# Fitting a nanobody to a charged helical surface

How does a binder grip a surface where acids and bases lie beside small nonpolar patches? Charged groups give up water at a cost, and a side chain that suits one neighbour may repel the next. This is the problem posed by a largely helical site on the putative monovalent cation/H+ antiporter subunit E from Corynebacterium.

Target sequence: MNTLIYIPWLIKEIVVSAVTLAFSALRPHTGFDPVVVAYPLRVRSQWQIFWFSTSITVTPGTLSLGLRAPKREGDPTILLVQAVHGADPREVVDGLADMEARLAPAVRGQELQLAEDYYRRVS

Starting nanobody: QVQLQESGGGLVQPGGSLRLSCAASGDISQFYDEGWYRQSPGKQRELVATIYDDGGTTHVYSVKGRFTISRENAKNAWYLQMNSLKPEDTGVYYCHARIGFLNSSWGQGTQVTVSS

The two are predicted to dock like this:
């Protein structure tokens, strides 16, 4: 059901992101400000985590770097994501949250367990 | 590129109300979501409320029950009704629109001050 909606949406996002990134590379001020965010997953199925991570990596401008296991019972699994346009790291987190909700609509409305130190600049 | 303009900020006493408005230069019916952020002095910008393309809303816990976000697609605008304002709500409020994945637009910001 959701696959019929999600896959076409993802293909469109891949194309749009590729065009956006190409324009950024041609501008005098590229706007590149790379960041790594520690995204707290709301999806828990290994299948959903796989598709979410794959979606991020095939989308130009973002890259899934790996998973970090929860430190305590009840803490979320963390997906490390690098984004090339990270001037506002919270914007990156919120964009990922939208993608996660499109993949798995049941998570929409669940609070993200975002840590205070959720991002690191890549200089 | 979509331009966003906030209005409705100002000075208000604790317990008072304000309604912030954001007007977009383009058609908002295709946007992924619209929202409001705020930046208090000495703090990072934080999400206050979001309205999604399906009409669903979220609010940060500190404003839940006090602030209400709404949208008028016909006017290319969305609103933040802020009730029961507290001094900690003081800050610059920015409207925000997510037009696509990691593609968004910000307003210039409007000052909201809650003080006696």
């Amino acid at each position: 059901m959701n696959t019929l909606i999600y896959i076409p949406w993802l293909i469109k996002e891949i194309v749009v992101s590729a065009v956006t990134l190409a324009f950024s590379a041609l501008r005098p001020h590229t706007g590149f400000d790379p960041v790594v965010v520690a995204y707290p997953l709301r999806v828990r199925s290994q299948w959903q985590i796989f598709w979410f991570s794959t979606s991020i990596t095939v989308t130009p401008g973002t890259l899934s770097l790996g998973l970090r296991a929860p430190k305590r019972e009840g803490d979320p699994t963390i997906l490390l994501v690098q984004a090339v346009h990270g001037a506002d790291p919270r914007e990156v987190v919120d964009g990922l949250a939208d993608m996660e909700a499109r993949l798995a609509p049941a998570v929409r409305g669940q609070e993200l367990q975002l840590a205070e130190d959720y991002y690191r600049r890549v200089s | 590129q979509v331009q966003l303009q906030e209005s409705g900020g100002g000075l208000v006493q604790p317990g008072g109300s304000l309604r912030l408005s954001c007007a977009a230069s383009g058609d908002i019916s295709q946007f992924y979501d619209e929202g409001w952020y705020r930046q208090s002095p000495g703090k990072q910008r934080e999400l206050v409320a979001t309205i999604y393309d399906d009409g669903g809303t979220t609010h940060v816990y500190s404003v839940k029950g006090r602030f209400t976000i709404s949208r008028e697609n016909a006017k290319n605008a969305w609103y933040l009704q802020m009730n029961s304002l507290k001094p900690e709500d003081t800050g610059v409020y920015y409207c925000h629109a997510r037009i696509g994945f990691l593609n968004s637009s910000w307003g210039q910001g409007t000052q909201v001050t809650v003080s006696s």

All structures here are computed, and every effect comes from a model's assessment of the interface, not from measurement. Numbering runs sequentially along each chain, without an antibody scheme. Substitutions are always in the binder, and each round is compared with the parent sequence, the best design up to that point.

## 1. Gln30→Asp/Gly56→Tyr/Gly100→Ser

What happens with one substitution in each binding loop? The design ranks better and becomes the parent sequence. In CDR2, Tyr56 lies against target Arg108, where glycine made no steady contact, and binder Asp54 and Thr58 also engage that arginine. An aromatic face suits a flat guanidinium group, so this is a plausible source of the gain, though it is not isolated. Asp30 in CDR1 finds no steady partner, and Ser100 in CDR3 only grazes the target.

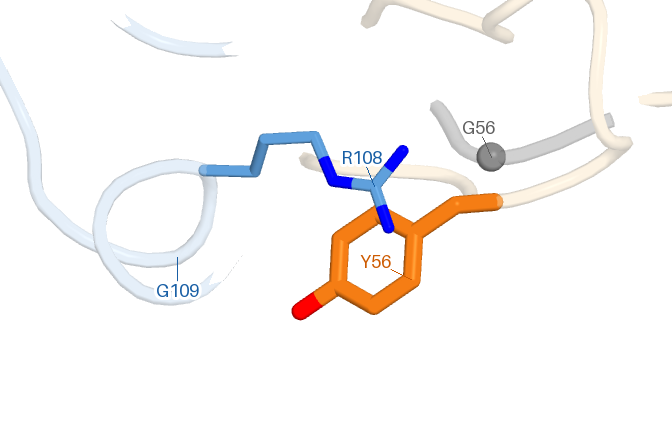
Gly56→Tyr near target Arg108 and Gly109, with the old side chain gray, the new one orange and target residues blue. Here and below, any dashes link polar atoms that lie close in one sampled model; the text goes by what most predictions agree on, which may be fewer bonds.

## 2. Phe101→Leu/Leu102→Val

Can neighbouring CDR3 hydrophobes both shrink? The variant is a far poorer predicted binder, with no reliable placement on the target. In the parent sequence, Phe101 nestles among target Thr59, Thr62, Gly95, Leu96 and Met99, while Leu102 touches target Val92. Trimming both may leave too little nonpolar contact in this background.

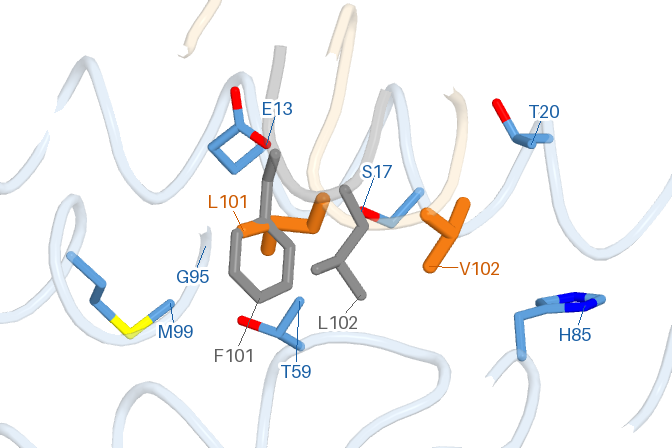
Phe101→Leu/Leu102→Val with target Glu13, Ser17, Thr20, Thr59, His85, Gly95 and Met99.

## 3. Ser100→Asn/Ser104→Ala

How much do these CDR3 serines matter? Replacing them is expected to hurt greatly, and the model finds no convincing complex. Alanine cannot keep the hydrogen bond from Ser104 to target Glu91, and asparagine adds polar bulk near target Val16. Either could be responsible.

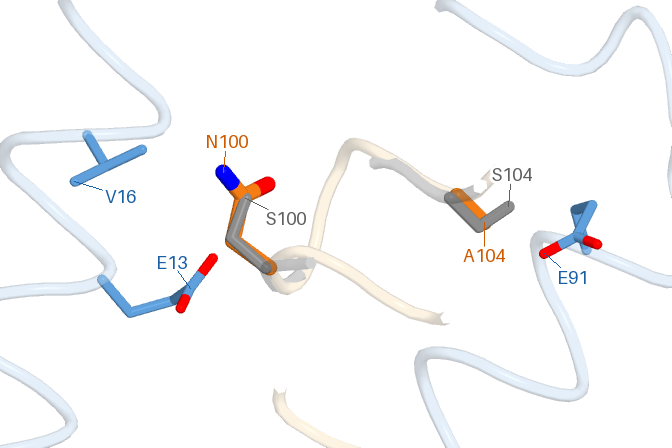
Ser100→Asn/Ser104→Ala beside target Glu13, Val16 and Glu91.

## 4. Tyr32→Lys/Arg98→His

What of lysine in CDR1 with histidine in CDR3? This pair ranks far worse, leaving the binding mode uncertain. Tyr32 hydrogen-bonds to target Trp9, Lys12 and Glu13, and Arg98 forms a salt bridge with target Glu91. Lysine would bring positive charge near target Lys12 and Arg102, while the shorter, mostly neutral histidine probably cannot maintain the bridge.

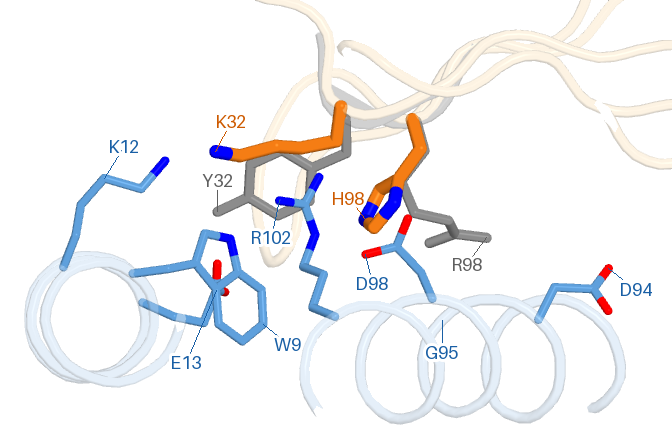
Tyr32→Lys/Arg98→His laid onto the earlier design's pose, near target Trp9, Lys12, Glu13, Asp94, Asp98 and Arg102.

## 5. Tyr32→Leu/Tyr56→Leu

Can leucine stand in for tyrosine in CDR1 and CDR2? The design is predicted to bind much more weakly, and no dependable pose emerges. Leucine has no polar group for the hydrogen bonds at position 32 and no ring to lay against target Arg108. The likely lesson is that hydrophobic bulk alone does not serve both sites.

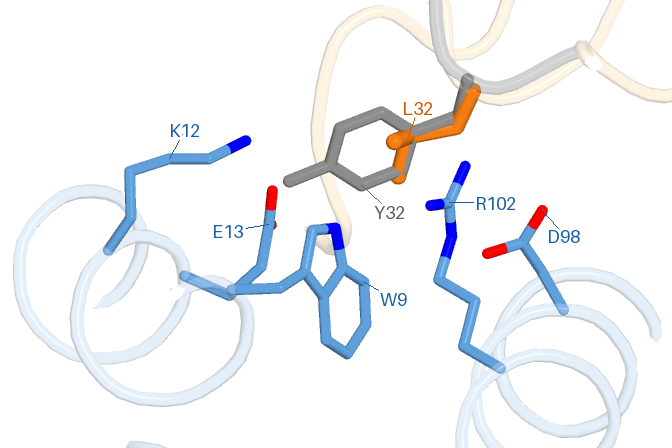
Tyr32→Leu among target Trp9, Lys12, Glu13, Asp98 and Arg102.

## 6. Tyr32→Asn/Leu102→Val

And asparagine in CDR1, with valine in CDR3? The result is a better predicted binder, and both substitutions carry forward. Asn32 keeps the hydrogen bonds to target Trp9, Lys12 and Glu13 and adds a backbone hydrogen bond to target Arg102. A neutral group that both donates and accepts seems to suit this mixed cluster, even without a ring.

Val102 rests on target Ser17 and Thr20 instead of Val92, so valine is tolerated here despite round 2. Elsewhere, binder Arg45 pairs with target Asp88 and binder Tyr52 moves from target Arg108 to Asp98, while binder Arg98 loses its salt bridge.

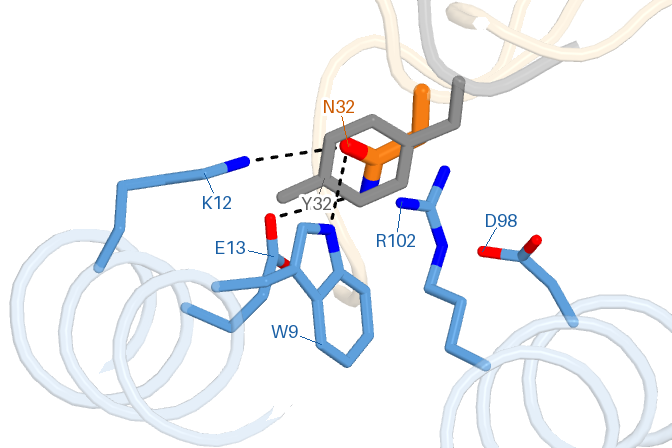
Tyr32→Asn with target Trp9, Lys12, Glu13, Asp98 and Arg102.

## 7. Tyr52→Asp/Tyr56→Asp

Does CDR2 benefit from more negative charge? The variant ranks much worse. Both new aspartates form salt bridges with target Arg108, but binder Asp54 loses its own, and Asp52 sits near the like-charged target Asp98. Repulsion and the lost aromatic surfaces probably outweigh the new ion pairs.

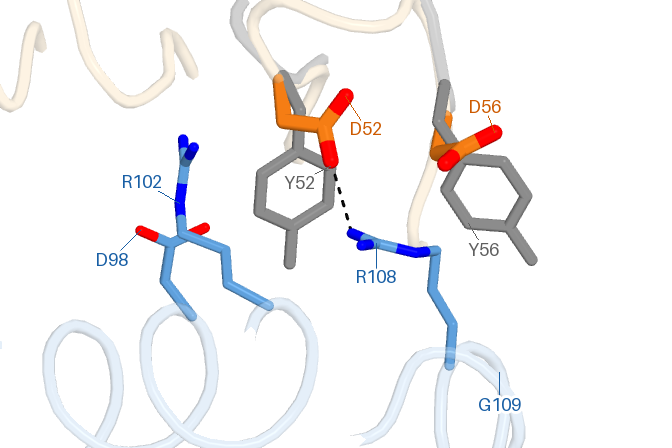
Tyr52→Asp/Tyr56→Asp near target Asp98, Arg102, Arg108 and Gly109.

## 8. Phe101→Leu/Ser104→His

How does CDR3 take leucine and histidine together? The pair is expected to help, and it joins the parent sequence. Leu101 keeps most of phenylalanine's contacts, giving up target Met99 but adding a backbone hydrogen bond to target His85. His104 leans on target Glu91 in place of serine's hydrogen bond, and binder Arg98 regains its bridge to that acid. Binder Asp30 also makes a backbone hydrogen bond to target Lys12.

Both substitutions from round 2 are now present. Their effect evidently depends on the surrounding sequence, in a way the contacts do not explain.

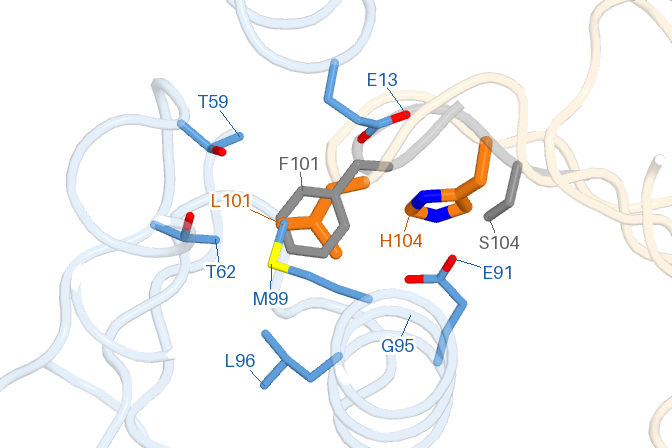
Phe101→Leu/Ser104→His among target Glu13, Thr59, Thr62, Glu91, Gly95, Leu96 and Met99.

## 9. Asn32→Ser/Tyr56→Gly/His104→Ser

What if a side chain shrinks in every loop? The design is a much poorer predicted binder and cannot be placed with confidence. Serine may be too short to reach the partners of Asn32, and glycine removes the ring on target Arg108. Gly56 and Ser104 both appeared in well-placed earlier designs, which casts suspicion on Ser32 without isolating it.

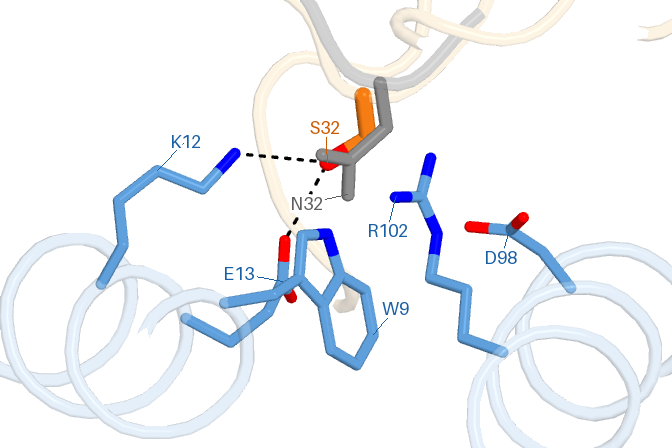
Asn32→Ser beside target Trp9, Lys12, Glu13, Asp98 and Arg102.

## 10. Asp30→Lys/Arg98→Tyr

Can CDR1 gain a positive charge while CDR3 gives one up? Binding is predicted to be far weaker, and the nanobody shifts position. Lys30 loses the backbone hydrogen bond to target Lys12. Tyr98 touches target Gly95 and Asp98 but lacks arginine's bonds to Glu91, and binder His96 leaves that acid too. Packing seems a poor replacement for this polar network.

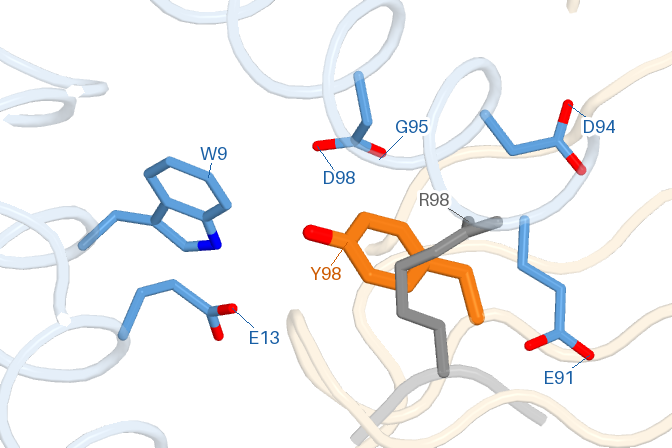
Arg98→Tyr with target Trp9, Glu13, Glu91, Asp94, Gly95 and Asp98.

## 11. Asp53→Gly/Ser100→Asp

Suppose an aspartate leaves CDR2 and another appears in CDR3? This ranks far worse, with no trustworthy pose. Glycine forfeits the salt bridge from Asp53 to target Arg102. Asp100 would put a charge against target Val16 and close to Glu13, so both changes look chemically costly.

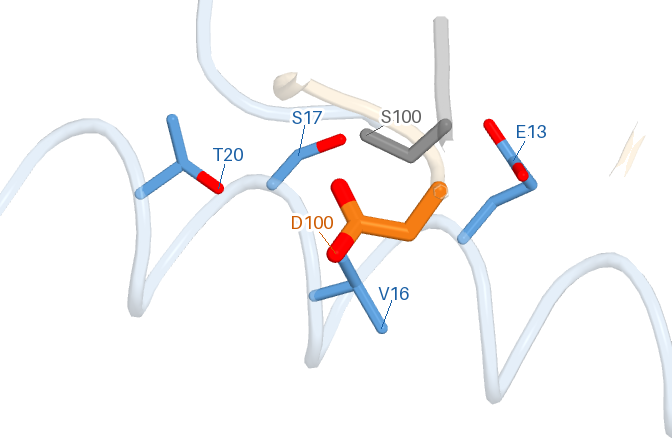
Ser100→Asp laid onto the earlier design's pose, near target Glu13, Val16, Ser17 and Thr20.

## 12. Asp54→Ser/His96→Phe

What follows from less polar side chains in CDR2 and at the base of CDR3? The change is expected to hurt, though less than the other setbacks so far. Ser54 drops the salt bridge to target Arg108, and Phe96 cannot supply histidine's hydrogen bond to target Glu91. Neither makes steady contact, and a new backbone hydrogen bond from binder Ile99 to target Lys12 apparently fails to compensate.

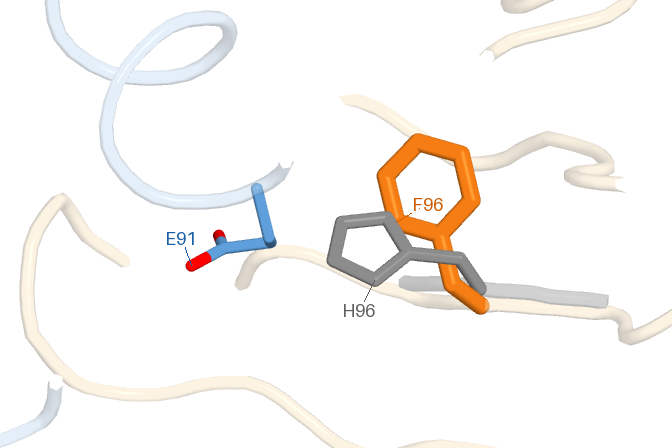
His96→Phe beside target Glu91.

## 13. Ile99→Leu/His104→Lys

How does CDR3 respond to a shifted branch and a longer base? The design is predicted to bind more tightly and becomes the parent sequence. Where isoleucine only brushed the target, Leu99 sits against Val16 and makes a backbone hydrogen bond to Lys12. Lys104 turns packing on target Glu91 into a salt bridge as well, and hydrogen-bonds to the backbone of target His85. Binder Ser100 also bonds to target Ser17. Either substitution could account for the gain.

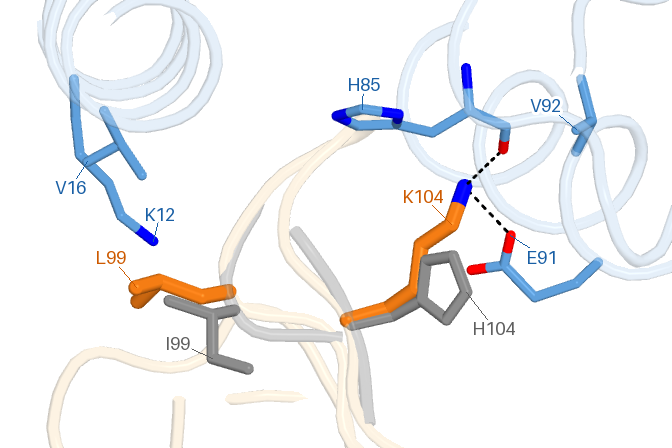
Ile99→Leu/His104→Lys with target Lys12, Val16, His85, Glu91 and Val92.

## 14. Tyr52→Asn/Tyr56→Trp

Can CDR2 take an amide and a larger ring? The variant ranks about the same, so the parent sequence stays. Asn52 trades packing on target Asp98 for a hydrogen bond, and Trp56 covers target Arg108 as tyrosine did. Set beside round 7, this suggests that the region accepts varied neutral groups more readily than added acids.

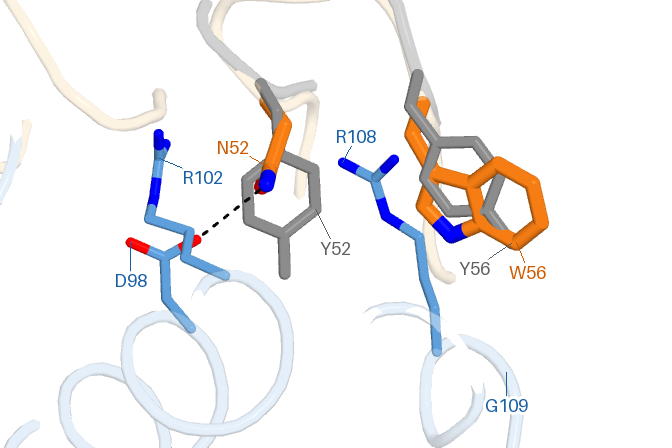
Tyr52→Asn/Tyr56→Trp near target Asp98, Arg102, Arg108 and Gly109.

## 15. Asp30→Gln/Lys104→Ser

What if these CDR1 and CDR3 positions revert to their starting residues? Predicted binding is essentially unchanged, and the substitutions are not kept. Gln30 only skims target Lys12, while Ser104 replaces the salt bridge to target Glu91 with a hydrogen bond. Neither charge appears essential, which hints that Leu99 contributed in round 13.

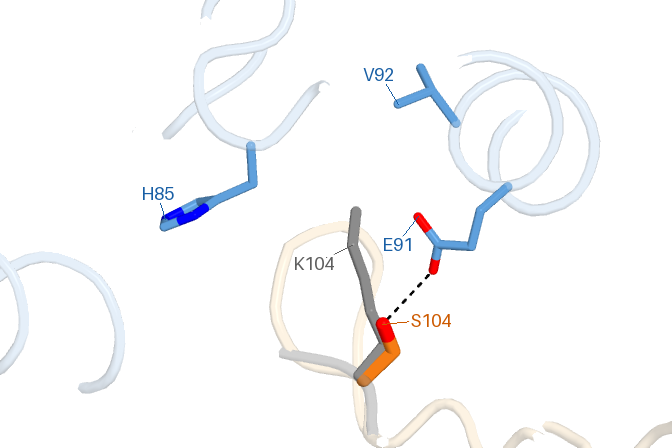
Lys104→Ser beside target His85, Glu91 and Val92.

## 16. Tyr56→Trp/Arg98→Gln

How does tryptophan in CDR2 fare alongside glutamine in CDR3? The pair is expected to hurt badly and is dropped. Trp56 still lies on target Arg108, but Gln98 loses arginine's bonds to target Glu91, and binder residues 101, 102 and 104 shed contacts too. Since Trp56 was tolerated in round 14, losing the arginine is the likelier cause.

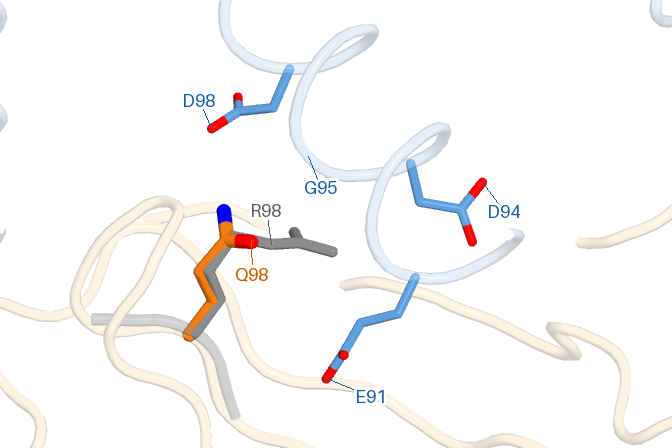
Arg98→Gln with target Glu91, Asp94, Gly95 and Asp98.

## What the predictions favor

The best design comes from round 13. It ranks far better than the start and has a confidently modelled interface, carrying Gln30→Asp/Tyr32→Asn/Gly56→Tyr/Ile99→Leu/Gly100→Ser/Phe101→Leu/Leu102→Val/Ser104→Lys.

Final nanobody: QVQLQESGGGLVQPGGSLRLSCAASGDISDFNDEGWYRQSPGKQRELVATIYDDGYTTHVYSVKGRFTISRENAKNAWYLQMNSLKPEDTGVYYCHARLSLVNKSWGQGTQVTVSS

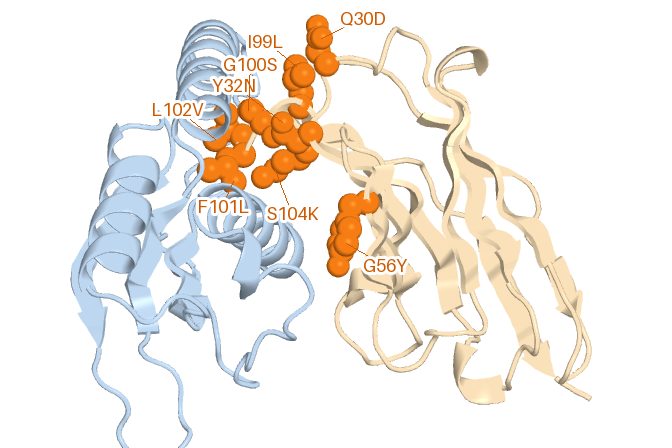
The whole final complex, with the target pale blue, the binder pale orange and side chains that differ from the start as orange spheres.

So what does this target want? Since substitutions came in groups, each preference is an inference. The predictions favor surrounding target Glu91 with donors from binder Arg98 and His96, and every variant lacking that arginine ranks far worse. Position 104 is more permissive, accepting lysine, histidine or serine in suitable backgrounds.

At binder position 32, they favor asparagine or tyrosine, neutral hydrogen bonders that reach target Trp9, Lys12 and Glu13. In CDR2, they favor Asp53 and Asp54 opposite target Arg102 and Arg108, with an aromatic ring at 56. The CDR3 tip does well with Leu99 and a small Ser100 at target Val16, Leu101 against target Gly95 and Leu96, and Val102 by target Ser17 and Thr20.

The predictions argue against extra acids near target Asp98 or Glu13, against lysine, leucine or serine at binder position 32, and against trading hydrogen-bonding partners for nonpolar bulk.